# Designing a nanobody against a DUF86 domain-containing protein

Target, a DUF86 domain-containing protein from unclassified Zunongwangia: MKNSLGYIQDMLEHISYIKDFLFDVSEEELSKNKEKEFAIIRSFEVIGEAGKKVDKHLKLKYPGIPWRKMAGFRDILIHDYDRVITEILWITATKELPPLKAQLLQIIEDES

Starting nanobody, numbered sequentially along its chain: EVQLVESGGGLVQAGGSLRLSCVASGIIDDSDYLAWYRQPPGNERDWVATIFYDIIRYADSVKGRFTVSRDNAKNTLYLQMNSLEPEDTATYYCWDAFESIWGQGTLVTVSS

Predicted complex (target, then binder):
Amino acid sequence: MKNSLGYIQDMLEHISYIKDFLFDVSEEELSKNKEKEFAIIRSFEVIGEAGKKVDKHLKLKYPGIPWRKMAGFRDILIHDYDRVITEILWITATKELPPLKAQLLQIIEDES
Amino acid sequence: EVQLVESGGGLVQAGGSLRLSCVASGIIDDSDYLAWYRQPPGNERDWVATIFYDIIRYADSVKGRFTVSRDNAKNTLYLQMNSLEPEDTATYYCWDAFESIWGQGTLVTVSS
Repeated sequence: MKNSLGYIQDMLEHISYIKDFLFDVSEEELSKNKEKEFAIIRSFEVIGEAGKKVDKHLKLKYPGIPWRKMAGFRDILIHDYDRVITEILWITATKELPPLKAQLLQIIEDES
Repeated sequence: EVQLVESGGGLVQAGGSLRLSCVASGIIDDSDYLAWYRQPPGNERDWVATIFYDIIRYADSVKGRFTVSRDNAKNTLYLQMNSLEPEDTATYYCWDAFESIWGQGTLVTVSS
């Protein structure tokens, strides 16, 4: 059974994948690349799913991390994907993931 | 837990205008995925508009007549409704996708 730090490491791994997928890629280039879009969507789904599995006690210790937002974004990708457009993926990846990565790295440092 | 409270509904003649407000009990900002829906009498709830960062989308039936906006300082989402038609008669709901919560609704009645 994977523990909460293992789930947080999964989140960090997939944040790194999204960063790699977007390396030297413009938003316009992303809109023309369905393979990258699907890969980014899949990584967001993993981030949200792993975040759901982190222990409630640990989530309460780090309330500044948007735990519910990550789960909510996953749910939108699964249930309302026809409203998900390249621009939404781009803004989420570029504006939300860098601060989230820093916060998750802090958890690993604090708790290991 | 975030709560949403709509207001501003009422009776208006065709061609008129109304501005709906949705006040959140918690902090909202650009990173929240917020929407307006409406439920005509005896019908299913229909999507009206979405706002997420600077991305704004409208249903075809309201495009050009309705404008969604938010004031983060007031934790408030707005829907400006112009050129109202009898077909716009409905209970209007705001929705926070990431928190998976709905407001209680505000009734708009457009008379001919």

All structures and binding effects here are computed, not measured.

## Y33E/D54Y

Does Y33E/D54Y retain, exceed or fall short of the starting nanobody's binding?

Prediction: It falls far short.

In CDR1, Y33 rests against target I76, while D54 in CDR2 grazes target I91. The candidate has no reliable placement, possibly because glutamate puts a charge against a hydrophobic surface. The starting nanobody remains the parent sequence, the best design so far and the base for the next candidate.

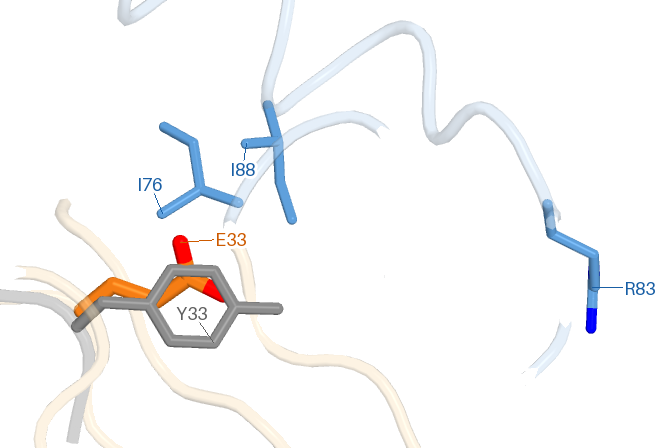
Y33E near target I76, R83 and I88, with the old side chain gray, the new one orange and target residues blue. These views use one predicted model apiece and draw its polar contacts as dashes; the discussion ignores those that don't recur across predictions.

## Y33F/Y53F

Does Y33F/Y53F undermine what the parent sequence does well?

Prediction: Yes, it undermines binding.

Both rings lose their hydroxyls, and the model cannot settle on a complex. Y53 had hydrogen-bonded to target E96, which a phenylalanine side chain cannot do, although either mutation could be responsible.

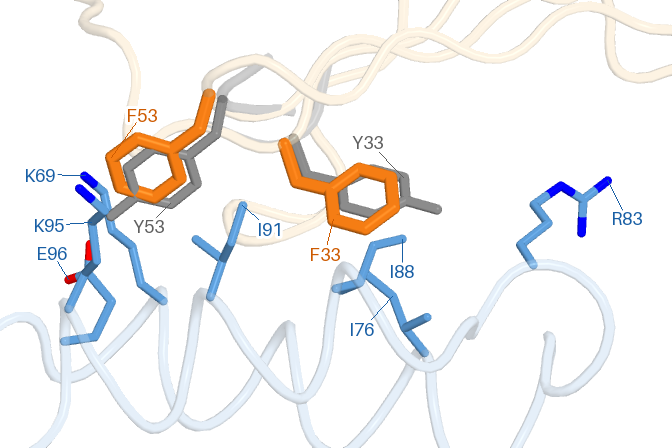
Y33F/Y53F with target I76, I91, K95 and E96.

## I55M

Does I55M strengthen or weaken the complex?

Prediction: It does neither, and I55 stays.

In CDR2, methionine covers target E87, I88 and I91, as the similarly hydrophobic isoleucine does. The binder shifts, bringing its W95 onto target H79 and taking its F52 off target I88.

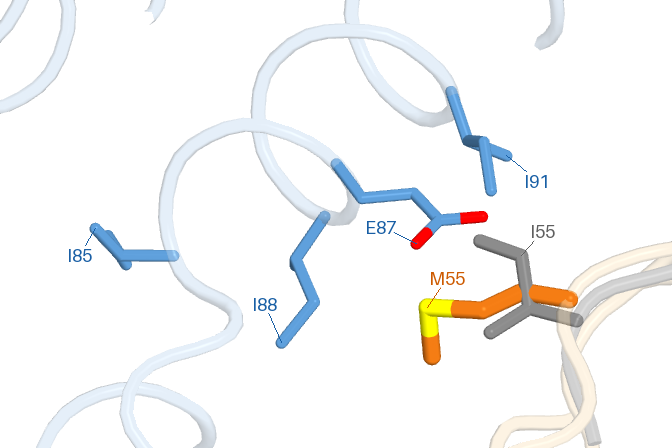
I55M beside target E87, I88 and I91.

## Y53W

Does Y53W match, exceed or fall short of the parent sequence's binding?

Prediction: It falls short.

Tryptophan keeps this CDR2 position's contacts with target I91, K95 and E96, including the hydrogen bond. However, binder I55 leaves target I88, suggesting that the larger ring disturbs neighboring packing.

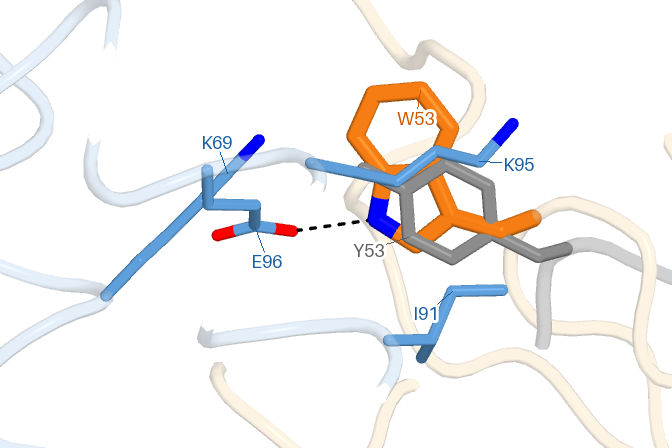
Y53W beside target I91, K95 and E96.

## F98L/E99M

Does F98L/E99M undermine the parent sequence's hold on the target?

Prediction: No, it builds on it, and both CDR3 mutations carry forward.

The smaller L98 keeps target K69 and F73 but releases G72 and I76. M99 trades a salt bridge to target R68 for packing and a backbone hydrogen bond with that residue. Binder D32 gains a salt bridge to target K69, while binder A97 leaves target I76. Flexible nonpolar side chains may suit the long carbon stems of arginine and lysine.

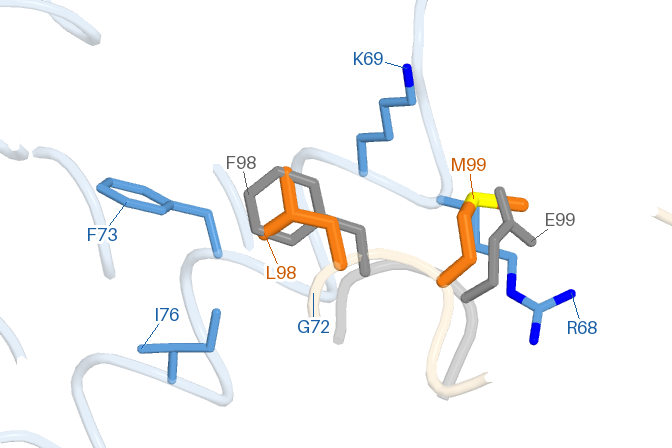
F98L/E99M with target R68, K69, F73 and I76.

## D32E/Y33R

Does D32E/Y33R strengthen or weaken the complex?

Prediction: It weakens it greatly.

No dependable binding arrangement emerges. Lengthening D32 may strain its salt bridge to target K69, and arginine may poorly replace the Y33 ring against hydrophobic target I76 and I88.

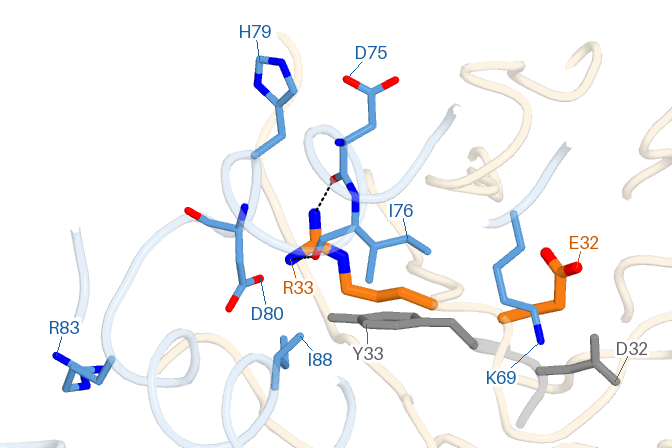
D32E/Y33R near target K69, I76, R83 and I88.

## R57E/L98Y

Does R57E/L98Y retain, exceed or fall short of the parent sequence's binding?

Prediction: It falls far short.

In the parent sequence, R57 in CDR2 lies against target I85, and L98 against target K69 and F73. The candidate cannot be placed reliably, so contacts cannot distinguish the effect of reversed charge from that of added bulk.

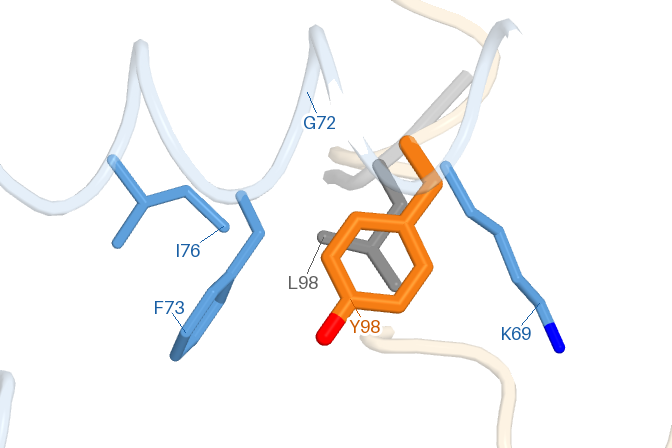
L98Y with target K69, G72, F73 and I76.

## Y33E/I55L

Does Y33E/I55L undermine the existing interface?

Prediction: Yes, it undermines it.

E33 only brushes target I76 and I88, again suggesting that this patch prefers a ring to a charge. L55 touches target E87 and I91 instead of E87 and I88. The binder shifts, reaching target H79 and D75 but losing the K69 salt bridge and packing against target I85 and F73.

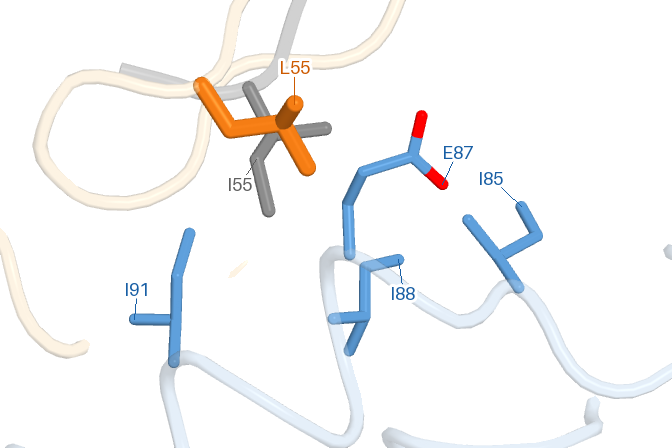
I55L beside target E87, I88 and I91.

## Y33F/F52Y

Does Y33F/F52Y strengthen or weaken the complex?

Prediction: It strengthens it and becomes the parent sequence.

F33 preserves the packing against target I76 and I88 without a polar hydroxyl. In CDR2, Y52 still covers target I88 and I91 and adds a hydrogen bond to target T92. Either change could supply the gain.

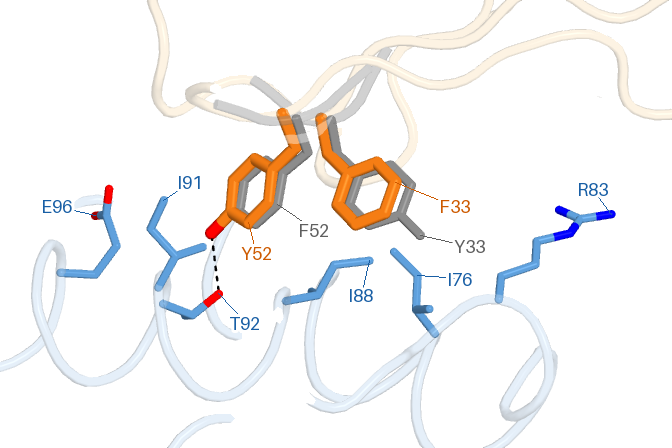
Y33F/F52Y with target I76, I88, I91 and T92.

## A97L

Does A97L match, exceed or fall short of the parent sequence's binding?

Prediction: It exceeds it, and L97 is kept.

In CDR3, alanine touches only target I76, whereas leucine also reaches target R83, probably filling spare space. Binder F33 now meets R83 too. Binder R57 hydrogen-bonds to the backbone of target D82, though it also nears the like charge of R83.

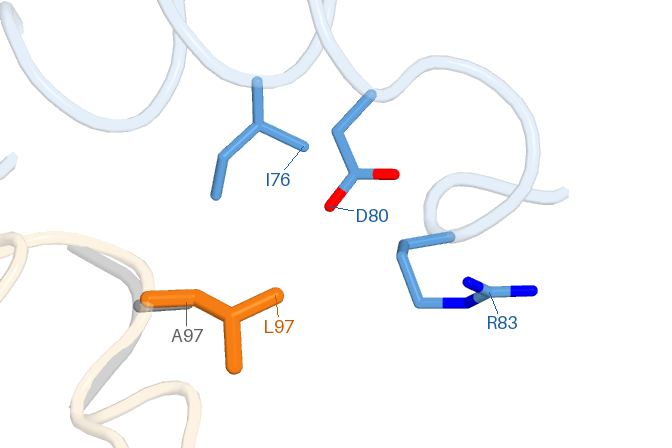
A97L beside target I76, D80 and R83.

## L98S/S100I

Does L98S/S100I undermine what the parent sequence does well?

Prediction: Yes, it undermines binding.

Both new CDR3 residues lean on target R68, and S98 replaces M99 in forming a backbone hydrogen bond to it. Leucine's packing against target K69, F73 and I76 disappears, which may outweigh the contacts gained nearby.

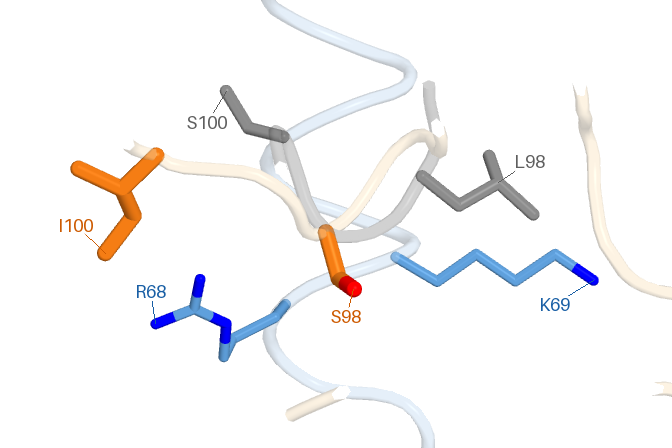
L98S/S100I near target R68 and K69, with the old binder overlaid on the new pose.

## D29F/L98Y

Does D29F/L98Y strengthen or weaken the complex?

Prediction: It weakens it sharply.

In CDR1, D29 grazes target K69, and F29 finds no lasting partner. Y98 meets target P66 and K69, leaving F73 and I76. The binder moves, losing its salt bridge to K69 and the packing of F33 and W47 against target R83. Tyrosine may fit poorly where leucine sits.

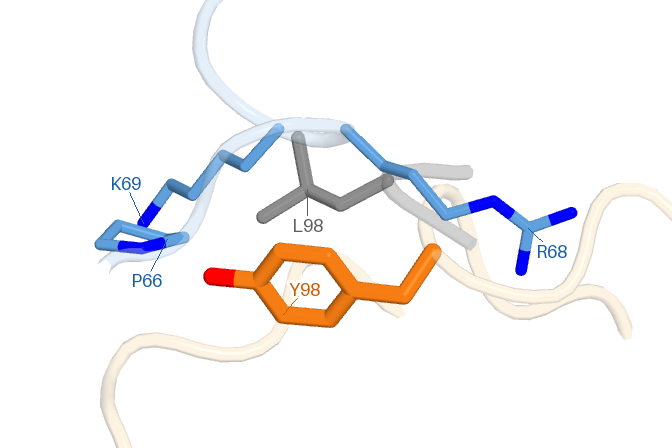
L98Y near target P66, R68 and K69, with the old binder overlaid on the new pose.

## Y52F

Does Y52F retain, exceed or fall short of the parent sequence's binding?

Prediction: It retains it, and Y52 stays.

The ring still covers target I88 and I91, although the hydrogen bond to target T92 goes and binder F33 leaves target I76. That bond appears dispensable, hinting that Y33F contributed to the earlier paired gain.

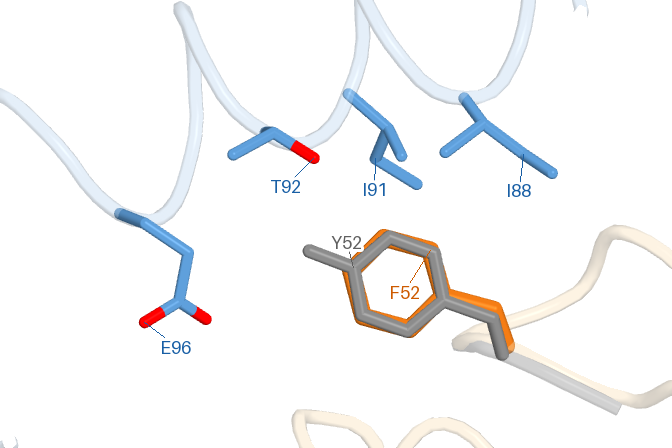
Y52F beside target I88, I91 and T92.

## D32S/S100N

Does D32S/S100N undermine the existing interface?

Prediction: No, it builds on it, and both mutations carry forward.

S32 gives up the salt bridge to target K69, and N100, like serine before it, hardly reaches target R68. Binder W95 gains packing against target D80, but the contacts do not clearly explain the improvement.

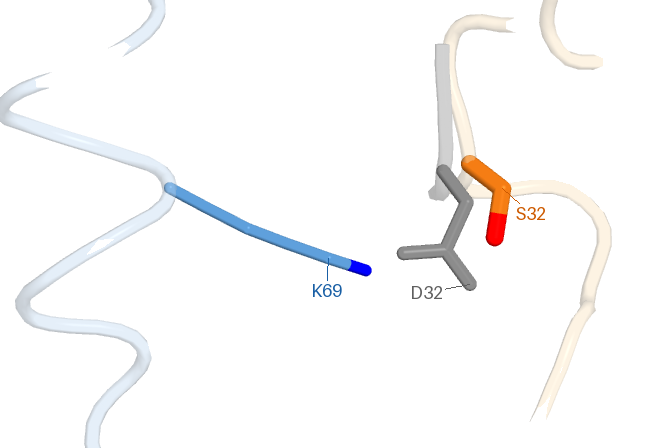
D32S beside target K69.

## Y53G

Does Y53G strengthen or weaken the complex?

Prediction: It weakens it greatly.

Glycine removes the side chain that lies along target I91 and K95 and hydrogen-bonds to target E96, and it may loosen CDR2. No convincing complex remains, suggesting that Y53 is an anchor.

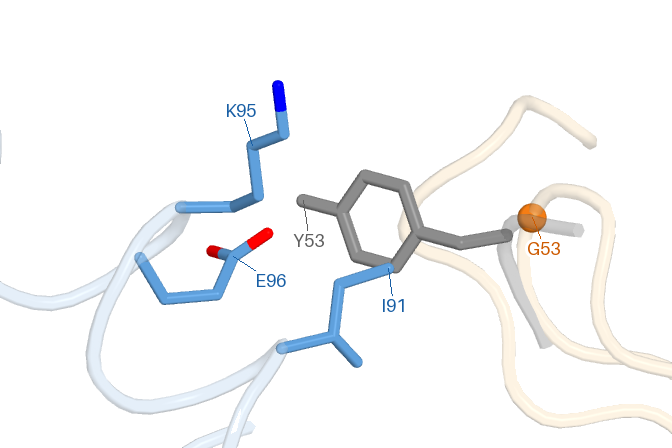
Y53G near target I91, K95 and E96, with the candidate overlaid on the parent's pose.

## R57K/L98F

Does R57K/L98F match, exceed or fall short of the parent sequence's binding?

Prediction: It falls far short.

K57 exchanges packing against target I85 for a salt bridge to target E87, and F98 adds contact with target I76. Yet binder W47 and L97 leave target R83, and binder W95 leaves target D80. That lost packing may matter more than the new charge pair.

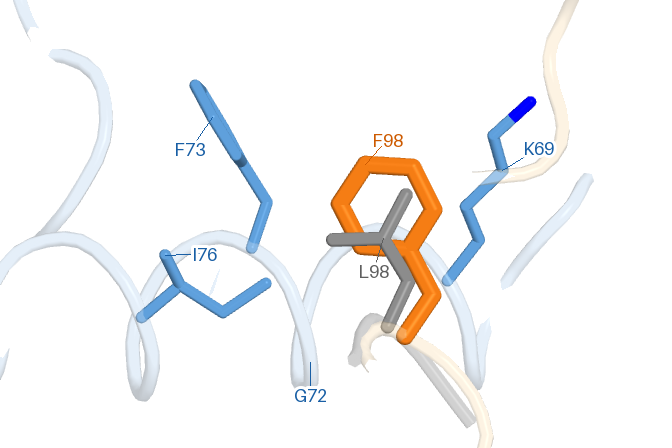
L98F with target K69, G72, F73 and I76.

## R57I

Does R57I undermine the parent sequence's hold on the target?

Prediction: Yes, it undermines it.

Isoleucine still touches target I85 and removes a positive charge near target R83. However, binder W95 and L97 lose target D80 and R83 respectively, so arginine may help seat the surrounding interface despite the repulsion.

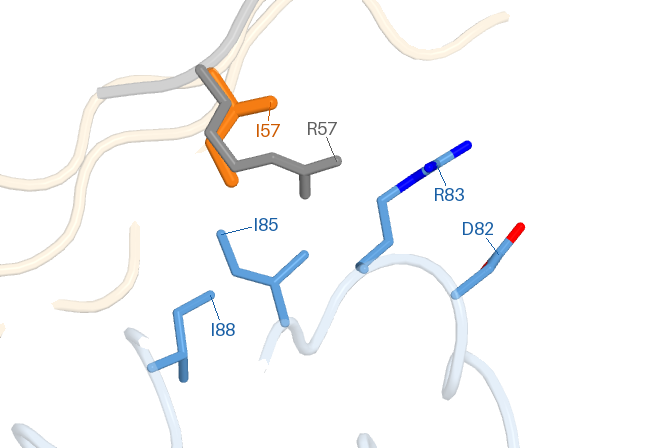
R57I beside target D82, R83 and I85.

## S31N/L97A

Does S31N/L97A strengthen or weaken the complex?

Prediction: It weakens it.

In CDR1, N31 keeps a hydrogen bond to target K69 and reaches target E96. A97 loses target R83 and only skims I76. Because A97L alone improves predicted binding, reversing it is a likely cost.

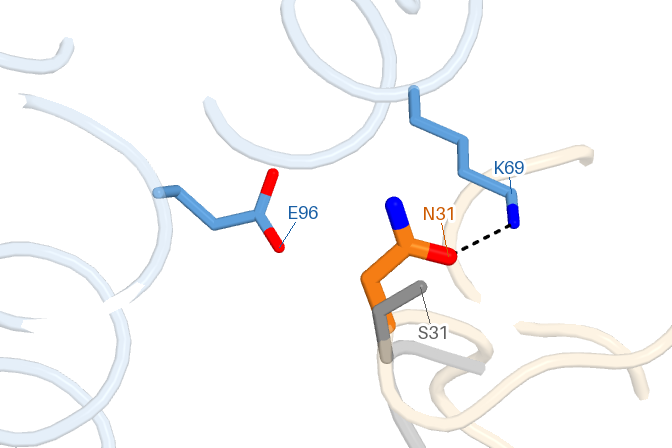
S31N beside target K69 and E96.

## S31Y

Does S31Y retain, exceed or fall short of the parent sequence's binding?

Prediction: It falls short.

Tyrosine replaces serine's hydrogen bond to target K69 with packing against target P66, K69 and E96. Binder S32 takes over the bond, but binder I55 and W95 lose target I91 and D80 respectively. Extra bulk here may unsettle packing elsewhere.

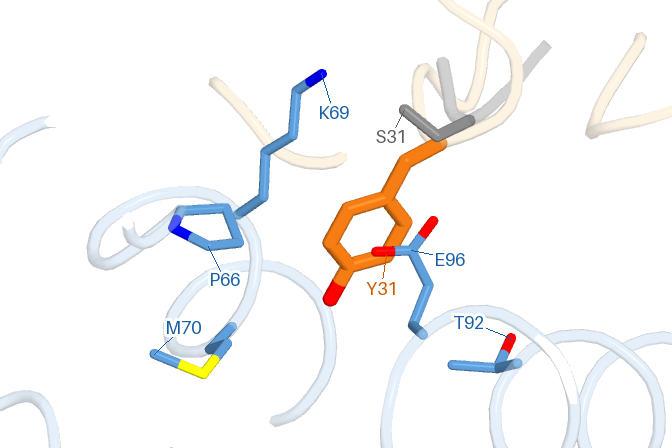
S31Y with target P66, K69 and E96.

## Final design: D32S/Y33F/F52Y/A97L/F98L/E99M/S100N

The best design overall has a confidently modelled interface and is predicted to bind far better than the start: EVQLVESGGGLVQAGGSLRLSCVASGIIDDSSFLAWYRQPPGNERDWVATIYYDIIRYADSVKGRFTVSRDNAKNTLYLQMNSLEPEDTATYYCWDLLMNIWGQGTLVTVSS

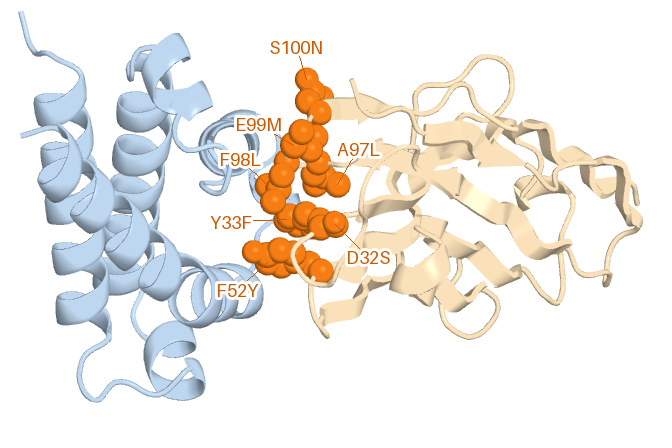
The final complex, with the target pale blue, the binder pale orange and mutated side chains as orange spheres.

## What this target wants

The predictions favor hydrophobic packing across target I76, I88 and I91. On the binder, that means phenylalanine at 33, phenylalanine or tyrosine at 52, isoleucine or methionine at 55, and leucine rather than alanine at 97. Position 53 favors tyrosine, which combines packing with a hydrogen bond to target E96.

Around this core, the predictions favor binder L98 and M99 together against target R68, K69 and F73, a small polar S31 beside target K69, and R57 against target I85.

They disfavor glycine or tryptophan at 53, tyrosine at 31 and isoleucine at 57. Charge at 33, and serine or aromatic rings at 98, also fare poorly, though only tested in pairs. An added salt bridge or hydrogen bond is no guarantee of better predicted binding, especially when existing packing is lost.